Biochemist: The target is nucleoside 2-deoxyribosyltransferase from the Terrabacteria group, possibly one domain of it: MNKVYLAGPFFDDKQRERVSQVVSALKENKTIDGDNIYLPQDNQSEQYEQFSKPWQRAVYLADTRQVHRADVVVAILDYKDDEGNEPDSGTMFEVGMAVEARIPVILVQFEAGRVINLMLSESLTAFFDVNKNGLKNLSEYNFDILEEKLTENKIL

The starting binder is an antibody Fv, numbered sequentially along each chain: VH: EVQLVQSGAEVKKPGASVKVSCKASGYTFTGYSIHWVRQAPGQGLEWIGGINPGTERTKYRQKFQGRVTMTADTSTSTVYMELSSLRSEDTAVYYCARLRLFVGPRSYYEFLDVWGQGTLVTVSS VL: DVQVTQSPSSLSASVGDRVTITCRSSQSLRLLMNANALSWYLHKPGKAPQLLIYEASSRASGVPDRFSGSGSGTDFTLTISSLQPEDFATYYCMQTRSTPYTFGQGTKVEIK

Backbone model:
Amino acid sequence: MNKVYLAGPFFDDKQRERVSQVVSALKENKTIDGDNIYLPQDNQSEQYEQFSKPWQRAVYLADTRQVHRADVVVAILDYKDDEGNEPDSGTMFEVGMAVEARIPVILVQFEAGRVINLMLSESLTAFFDVNKNGLKNLSEYNFDILEEKLTENKIL
Amino acid sequence: EVQLVQSGAEVKKPGASVKVSCKASGYTFTGYSIHWVRQAPGQGLEWIGGINPGTERTKYRQKFQGRVTMTADTSTSTVYMELSSLRSEDTAVYYCARLRLFVGPRSYYEFLDVWGQGTLVTVSS
Amino acid sequence: DVQVTQSPSSLSASVGDRVTITCRSSQSLRLLMNANALSWYLHKPGKAPQLLIYEASSRASGVPDRFSGSGSGTDFTLTISSLQPEDFATYYCMQTRSTPYTFGQGTKVEIK
Repeated sequence: MNKVYLAGPFFDDKQRERVSQVVSALKENKTIDGDNIYLPQDNQSEQYEQFSKPWQRAVYLADTRQVHRADVVVAILDYKDDEGNEPDSGTMFEVGMAVEARIPVILVQFEAGRVINLMLSESLTAFFDVNKNGLKNLSEYNFDILEEKLTENKIL
Repeated sequence: EVQLVQSGAEVKKPGASVKVSCKASGYTFTGYSIHWVRQAPGQGLEWIGGINPGTERTKYRQKFQGRVTMTADTSTSTVYMELSSLRSEDTAVYYCARLRLFVGPRSYYEFLDVWGQGTLVTVSS
Repeated sequence: DVQVTQSPSSLSASVGDRVTITCRSSQSLRLLMNANALSWYLHKPGKAPQLLIYEASSRASGVPDRFSGSGSGTDFTLTISSLQPEDFATYYCMQTRSTPYTFGQGTKVEIK
């Protein structure tokens, strides 16, 4: 069963709801180890004072180690609700790291019709648009085979 | 405010079917699973199954497999539970409840945070 | 399947008494980071069940602080530190570690 690193912002309620929906769909997928979905967190180091330099380094090293140990990275494209809605830079860093390590990247989009950066569209294995049954399709996707599913969004 | 409002009481004969509705409001309908729990007279709570409106996937307790069907209508934010081939022992109050998946540090856990008011289904000859 | 068993099945107590209800699981309910997939519900006749405690020890919003939960793994406890007249109800634990989700058989608390 595949081990997932779930990349995406979770700093506000709407962001956390997107994470919850993706986690729920992945837990329903027979090819995913639903008990072992890694969620990066911004506040976990038992050894160091939160937000200290050692804490920041420990969190970074722990999360990047988990990216390298994953069978697949699932990334949520959406970030803020403002016009433009650029992806979270931390999420994109983790995607780039996964691509370099030859770890498959799956992208999930909640807001319809966003223009996708060509570096993302050319590097991902599969794209799931929540407005086009993306959560249902994600729950049924065979992560053992990783069939390519290209985006229909405009590329920039 | 999050609410789950169920359809009214039903009286059915053995062998019939019943379809109970559960209308959700106050939250993103596709973001949470809806689960069904019943209580027969003099008995405890029994989980029947659940549906994820975002994926349309269902899970049913084995004893109900083949008799229960759960569906979701995202246009009305309503979940339906249909139980067929009714028997007298299916007489119970049926509750829908929202399953919250709480995302915590490196873990997540689930619980039924909001419940509907219940629907009495009586099966008698 | 994971089974959860409550003790006692019923009890009678006076207003102001400390009440303890136990829930024991046939399998560990432990998740990552010391979380536990165990919740507690209150159920009064004619009303919907109400969430009291989630993740073994976290109080739901609006639940009075006389209610507390504790335990981990296979053994869990709900405590009512000072029983009030409105606490007449049946209490249930529920595990969500794996499907089928299962409830304890219930503990009926009667006020003397």

Where does it sit?

Structural biologist: Heavy-chain loops lie along a target helix bearing Ser20, Val23, Lys27 and Glu28, and reach a second helix at Lys136. Both chains contact the target loop around Asp35 and Tyr38. All structures and binding outcomes here are computed rather than measured.

Biochemist: In the first round, does heavy-chain p.Gly31Asn/p.Leu101His weaken or strengthen the grip?

Structural biologist: It greatly weakens the predicted grip. In the parent, the best design so far, heavy-chain Gly31 grazes target Gln21, while heavy-chain Leu101 rests on target Val23 and Ser24 and hydrogen-bonds to Ser20 through its backbone. A polar histidine may suit that patch poorly, but the variant cannot be placed reliably, so its contacts are unknown.

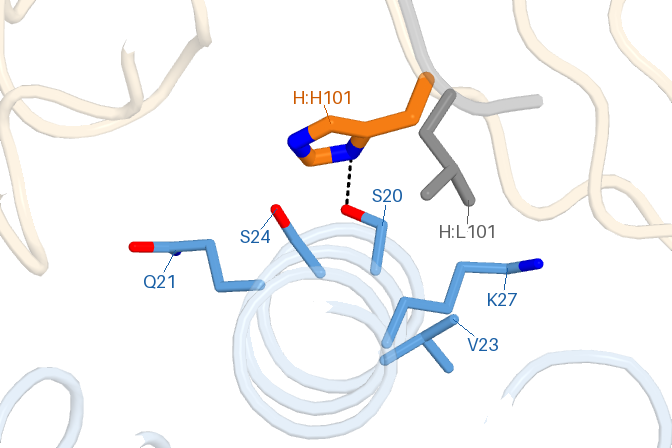
Heavy-chain p.Leu101His near target Ser20, Val23 and Ser24, with the old side chain gray, the new one orange and target residues blue. Throughout, dashed lines are the polar contacts of just the one model drawn; the text goes by what most predictions agree on, which may be fewer bonds.

Biochemist: What is the impact of heavy-chain p.Arg106Gly/p.Tyr108Leu?

Structural biologist: Predicted binding strength drops sharply. In the parent's CDR-H3, Arg106 hydrogen-bonds to target Tyr38 and pairs with Asp63. Heavy-chain Tyr108 covers target Val23 and Lys27 and bonds to the Gly34 backbone. No dependable pose emerges, but these mutations remove both a charge and an aromatic ring.

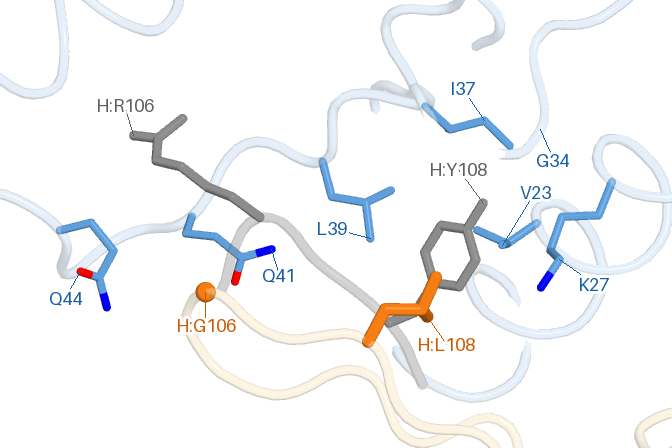
Heavy-chain p.Arg106Gly/p.Tyr108Leu laid onto the parent's pose, near target Val23, Lys27 and Gly34.

Biochemist: Any binding benefit from heavy-chain p.Gly31Thr/p.Thr55Met?

Structural biologist: None, it's a large predicted liability. Thr55, in CDR-H2, nestles among target Ala25, Glu28, Leu135, Lys136 and Ser139, hydrogen-bonding to Glu28. Methionine is longer and has no hydroxyl, so it may fit badly. The pose is uncertain, and heavy-chain Thr31 could also contribute.

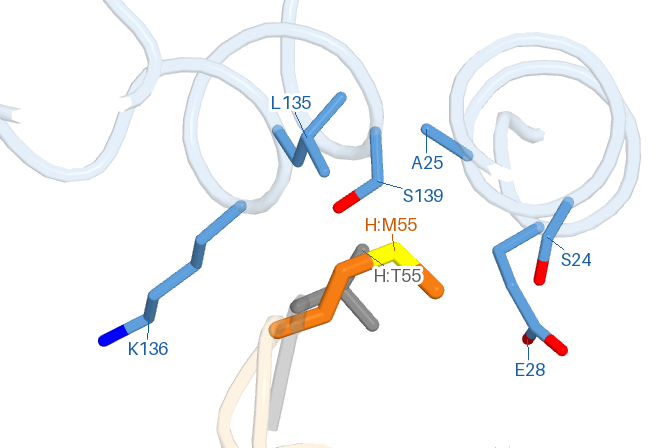
Heavy-chain p.Thr55Met among target Ala25, Glu28, Leu135 and Lys136.

Biochemist: Does the antibody bind better with heavy-chain p.Ser33Thr/p.Asn52Gln/p.Arg57Phe/p.Tyr108Ile?

Structural biologist: No, it is predicted to bind far worse. Heavy-chain Asn52 originally hydrogen-bonds to target Ser24 and Glu28, with heavy-chain Ser33 brushing the former and Arg57 lying against the latter. Glutamine could overshoot those bonds, and isoleucine lacks the tyrosine ring, but with four mutations and no trustworthy pose the cause stays open.

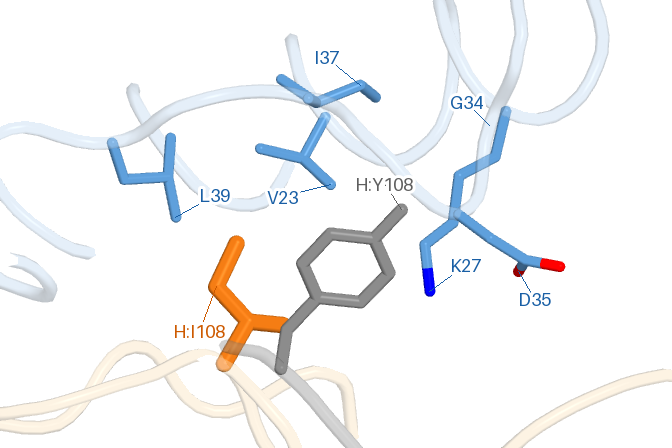
Heavy-chain p.Tyr108Ile beside target Val23, Lys27 and Gly34.

Biochemist: Characterise the outcome of heavy-chain p.Gly31Asn/p.Gly54Ser/p.Glu56Asp/p.Arg57Val.

Structural biologist: Essentially unchanged predicted binding, so the parent stays. Heavy-chain Asn31 gains hydrogen bonds to target Glu17 and Gln21, while the shorter heavy-chain Asp56 loses the salt bridge to target Lys136. Heavy-chain Ser54 remains peripheral, and Val57 keeps the contact with target Glu28. Gains and losses may cancel. Asn31 being tolerated here also casts suspicion on His101 in the first round.

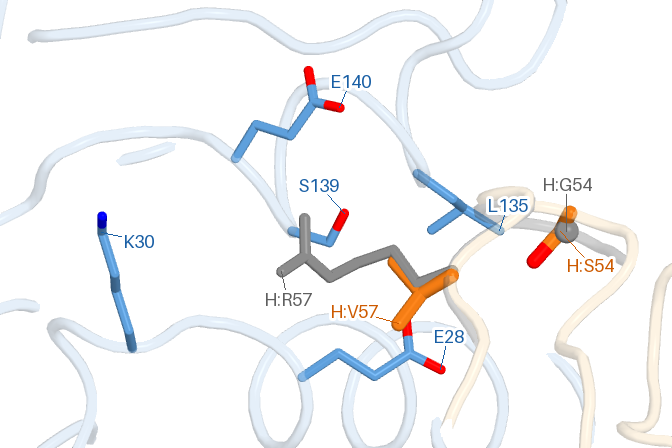
Heavy-chain p.Gly54Ser/p.Arg57Val near target Glu28, Lys30 and Leu135.

Biochemist: Does heavy-chain p.Thr55Ala/p.Val103Thr retain, exceed or fall short of the parent's binding?

Structural biologist: It falls far short in the prediction. Alanine lacks the hydroxyl that heavy-chain Thr55 offers target Glu28, and threonine adds polarity where heavy-chain Val103 meets target Val19 and Ser20. Either could hurt, though the new arrangement is unresolved.

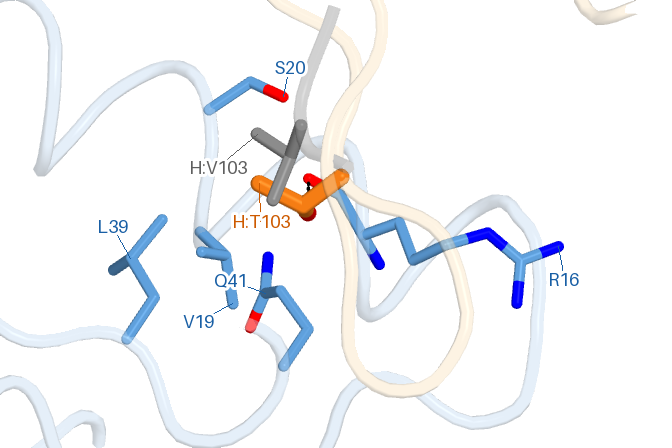
Heavy-chain p.Val103Thr beside target Val19, Ser20 and Leu39.

Biochemist: Is the grip weaker or stronger with heavy-chain p.Tyr32Lys/p.Leu101Ser?

Structural biologist: Much weaker, as modelled. Heavy-chain Tyr32 only skims target Glu17, and lysine might offer that residue an opposite charge, but no reliable pose shows such a pair. Serine probably gives up much of the packing between heavy-chain Leu101 and target Val23.

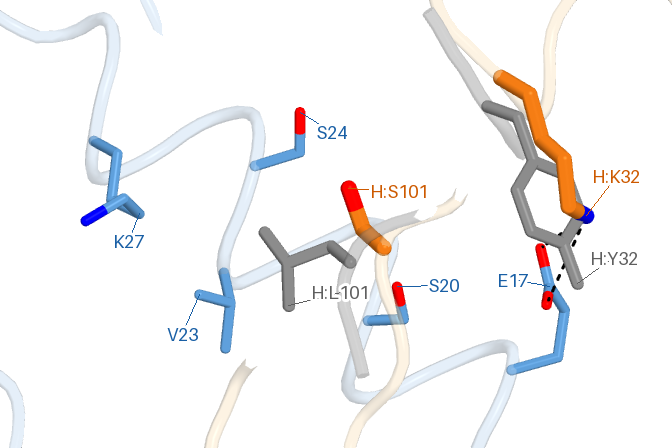
Heavy-chain p.Tyr32Lys/p.Leu101Ser near target Glu17, Ser20 and Val23.

Biochemist: Identify the impact of heavy-chain p.Gly31Ser/p.Arg57Val.

Structural biologist: Predicted binding strength increases, and this becomes the parent. Heavy-chain Ser31 packs against and hydrogen-bonds to target Gln21, which glycine hardly reaches. Heavy-chain Val57 still contacts target Glu28 but removes a positive charge near target Lys30. The added bond and the relief of repulsion are both plausible contributors.

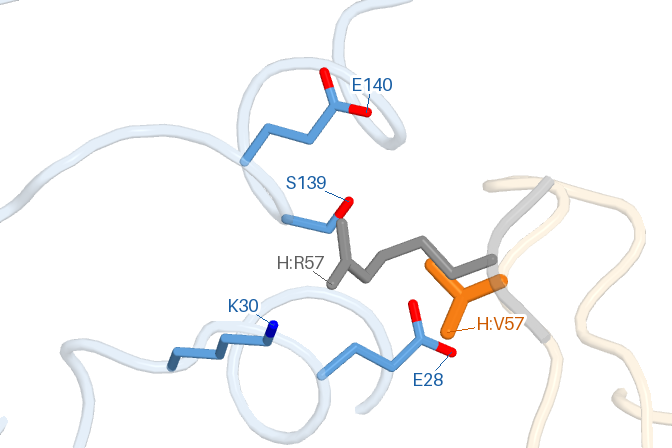
Heavy-chain p.Arg57Val beside target Glu28 and Lys30.

Biochemist: Any benefit from heavy-chain p.Asn52Arg/p.Leu101Asn?

Structural biologist: None, the computed penalty is severe. Heavy-chain Asn52 hydrogen-bonds to target Glu28, and arginine may be too long for that spot despite its complementary charge. Heavy-chain Asn101 puts an amide where leucine meets target Ser20 and Val23. Neither idea can be checked without a settled pose.

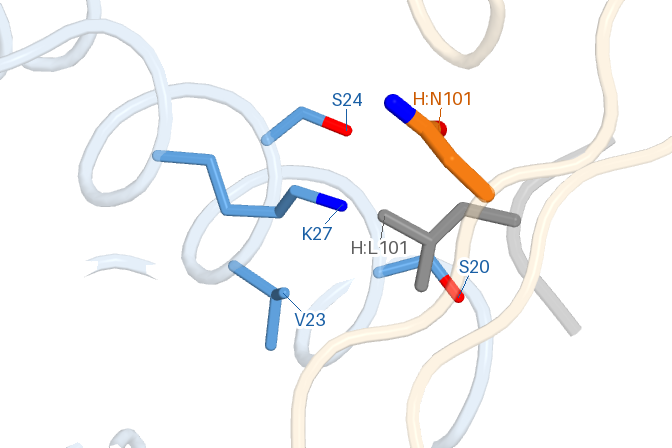
Heavy-chain p.Leu101Asn laid onto the parent's pose, near target Ser20 and Val23.

Biochemist: Is binding better with heavy-chain p.Gly54Leu/p.Thr55Leu/p.Gly104Tyr plus light-chain p.Leu32Lys?

Structural biologist: No, it is expected to be much worse. Both heavy-chain glycines make little target contact, but bulky replacements could distort their loops. Heavy-chain Leu55 has no hydroxyl for target Glu28, and light-chain Lys32 replaces a leucine resting on target Asn36. Where the new side chains land is unclear.

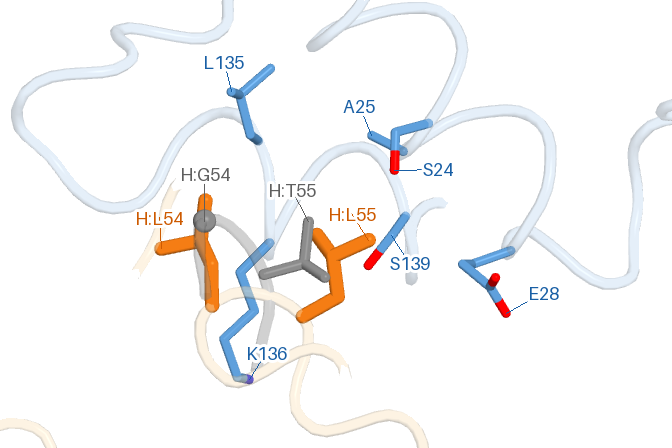
Heavy-chain p.Gly54Leu/p.Thr55Leu near target Glu28, Leu135 and Lys136.

Biochemist: How would you characterise heavy-chain p.Leu101Phe/p.Gly104Arg/p.Arg106Gly/p.Tyr108Leu?

Structural biologist: Heavily impaired predicted binding. Heavy-chain Gly104 and Arg106 have no consistent target contact in this parent, whereas Leu101 and Tyr108 both press on target Val23. Enlarging one and shrinking the other may spoil their shared fit even though both stay hydrophobic, but there is no credible pose to confirm it.

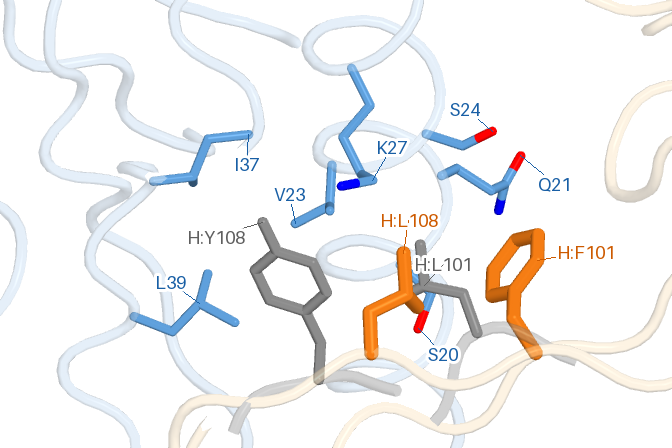
Heavy-chain p.Leu101Phe/p.Tyr108Leu near target Ser20, Val23 and Lys27.

Biochemist: Determine how heavy-chain p.Ser107Asp/p.Glu110Leu compares with the parent.

Structural biologist: Its computed binding falls far short. Leucine cannot replace the salt bridge between heavy-chain Glu110 and target Lys27. Heavy-chain Ser107 has no lasting target contact, though aspartate could unsettle the loop. The lost charge pair is a reasonable suspect, with the variant's placement uncertain.

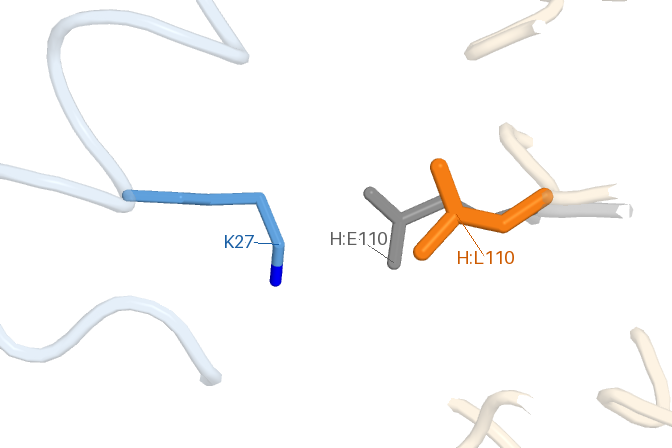
Heavy-chain p.Glu110Leu beside target Lys27.

Biochemist: Does heavy-chain p.Thr30Gln/p.Tyr108Trp weaken or strengthen the grip?

Structural biologist: It strengthens the modelled grip, and both mutations carry forward. Heavy-chain Gln30, like threonine, just brushes target Gln21. Heavy-chain Trp108 loses the bond to target Gly34 but still covers Val23, Lys27 and Leu39, while heavy-chain Leu101 regains contact with target Ser24. The broader ring may pack better, although the contacts don't clearly explain the gain.

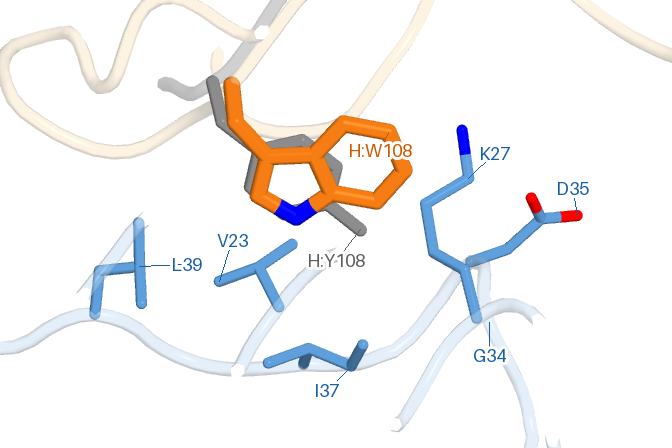
Heavy-chain p.Tyr108Trp beside target Val23, Lys27, Gly34 and Leu39.

Biochemist: What does heavy-chain p.Gln30Thr/p.Val57Tyr/p.Ser107Gly/p.Trp108Tyr do to binding strength?

Structural biologist: It increases in the prediction, making this the parent. Heavy-chain Gly107 forms a backbone hydrogen bond to target Gln41, as heavy-chain Gly104 loses its own. The restored heavy-chain Tyr108 bonds to target Gly34 again and also reaches Ile37. Heavy-chain Tyr57, like valine, lies against target Glu28.

Since the previous round's mutations are both undone, Tyr57 and Gly107 together account for the advance over the round-eight design. Glycine's flexibility may help the loop settle.

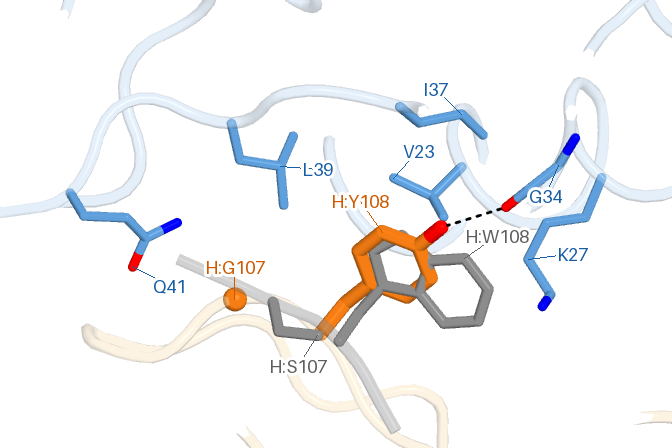
Heavy-chain p.Ser107Gly/p.Trp108Tyr near target Gly34, Ile37, Leu39 and Gln41.

Biochemist: Any gain from heavy-chain p.Tyr57Val/p.Phe102His/p.Arg106Gly/p.Tyr108Phe?

Structural biologist: None, it's a major predicted liability. Heavy-chain Phe108 keeps the ring's packing but loses the hydrogen bond to target Gly34. Heavy-chain Val57 still meets target Glu28, and heavy-chain positions 102 and 106 make little or no contact before or after. The tryptophan variant does well without that same bond, so the contacts alone don't explain so large a drop.

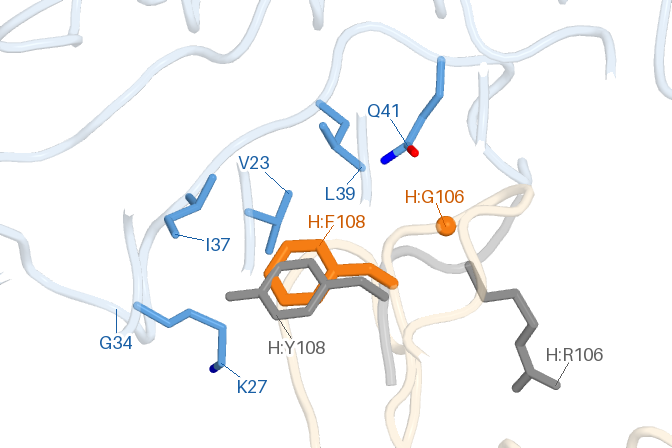
Heavy-chain p.Arg106Gly/p.Tyr108Phe near target Val23, Gly34 and Gln41.

Biochemist: Does it bind better with heavy-chain p.Ser31Tyr/p.Gly54Arg/p.Gly104Thr plus light-chain p.Met33Gln?

Structural biologist: No, far worse by prediction. Heavy-chain Ser31 sits against target Glu17 and Gln21, where tyrosine may be crowded, and both glycines at the interface edge gain side chains. Light-chain Met33 leans on target Tyr38 and Gln41, a contact that polar glutamine might weaken. The pose is too uncertain to distinguish these possibilities.

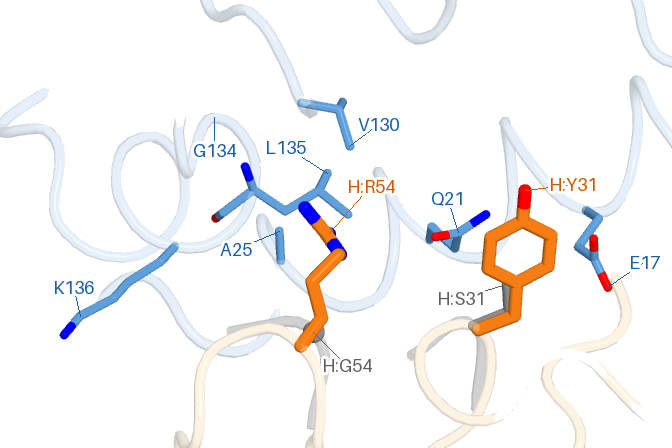
Heavy-chain p.Ser31Tyr/p.Gly54Arg laid onto the parent's pose, near target Glu17, Gln21, Leu135 and Lys136.

Biochemist: Which design ranks highest overall?

Structural biologist: The round-fourteen design, predicted to bind far better than the start, with a confidently modelled interface. It carries heavy-chain p.Gly31Ser/p.Arg57Tyr/p.Ser107Gly: VH: EVQLVQSGAEVKKPGASVKVSCKASGYTFTSYSIHWVRQAPGQGLEWIGGINPGTEYTKYRQKFQGRVTMTADTSTSTVYMELSSLRSEDTAVYYCARLRLFVGPRGYYEFLDVWGQGTLVTVSS VL: DVQVTQSPSSLSASVGDRVTITCRSSQSLRLLMNANALSWYLHKPGKAPQLLIYEASSRASGVPDRFSGSGSGTDFTLTISSLQPEDFATYYCMQTRSTPYTFGQGTKVEIK

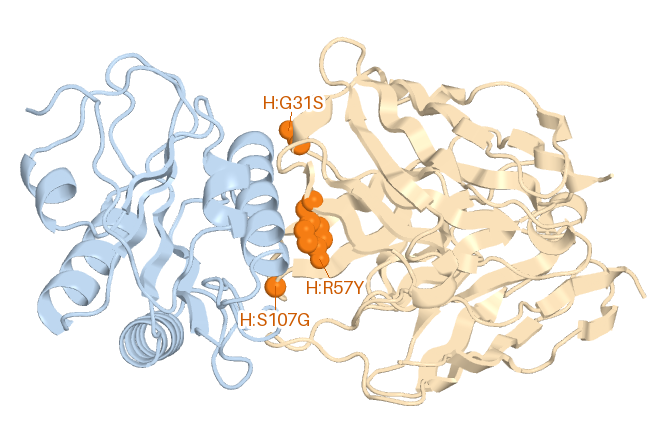
The final complex, with the target pale blue, the binder pale orange and side chains that differ from the start as orange spheres.

Biochemist: What does this target want from a binder?

Structural biologist: The predictions favor a hydrophobic centre, with heavy-chain Leu101, Val103 and a tyrosine or tryptophan at 108 covering target Val19, Val23 and Leu39. Compact polar heavy-chain Asn52 and Thr55 hydrogen-bond to target Glu28. Salt bridges join heavy-chain Glu56 to target Lys136, heavy-chain Glu110 to target Lys27, and light-chain Arg97 to target Asp35, while light-chain Leu32 and Met33 rest on the target loop.

They also favor a small polar residue at heavy-chain 31, an uncharged one at 57 and glycine at 107. They argue against replacing heavy-chain Asn52, Thr55, Leu101 or Glu110, putting glycine at 106 or an aliphatic residue at 108, and adding bulk at 54 or 104. Every round combines mutations, so these preferences for individual positions remain inferences.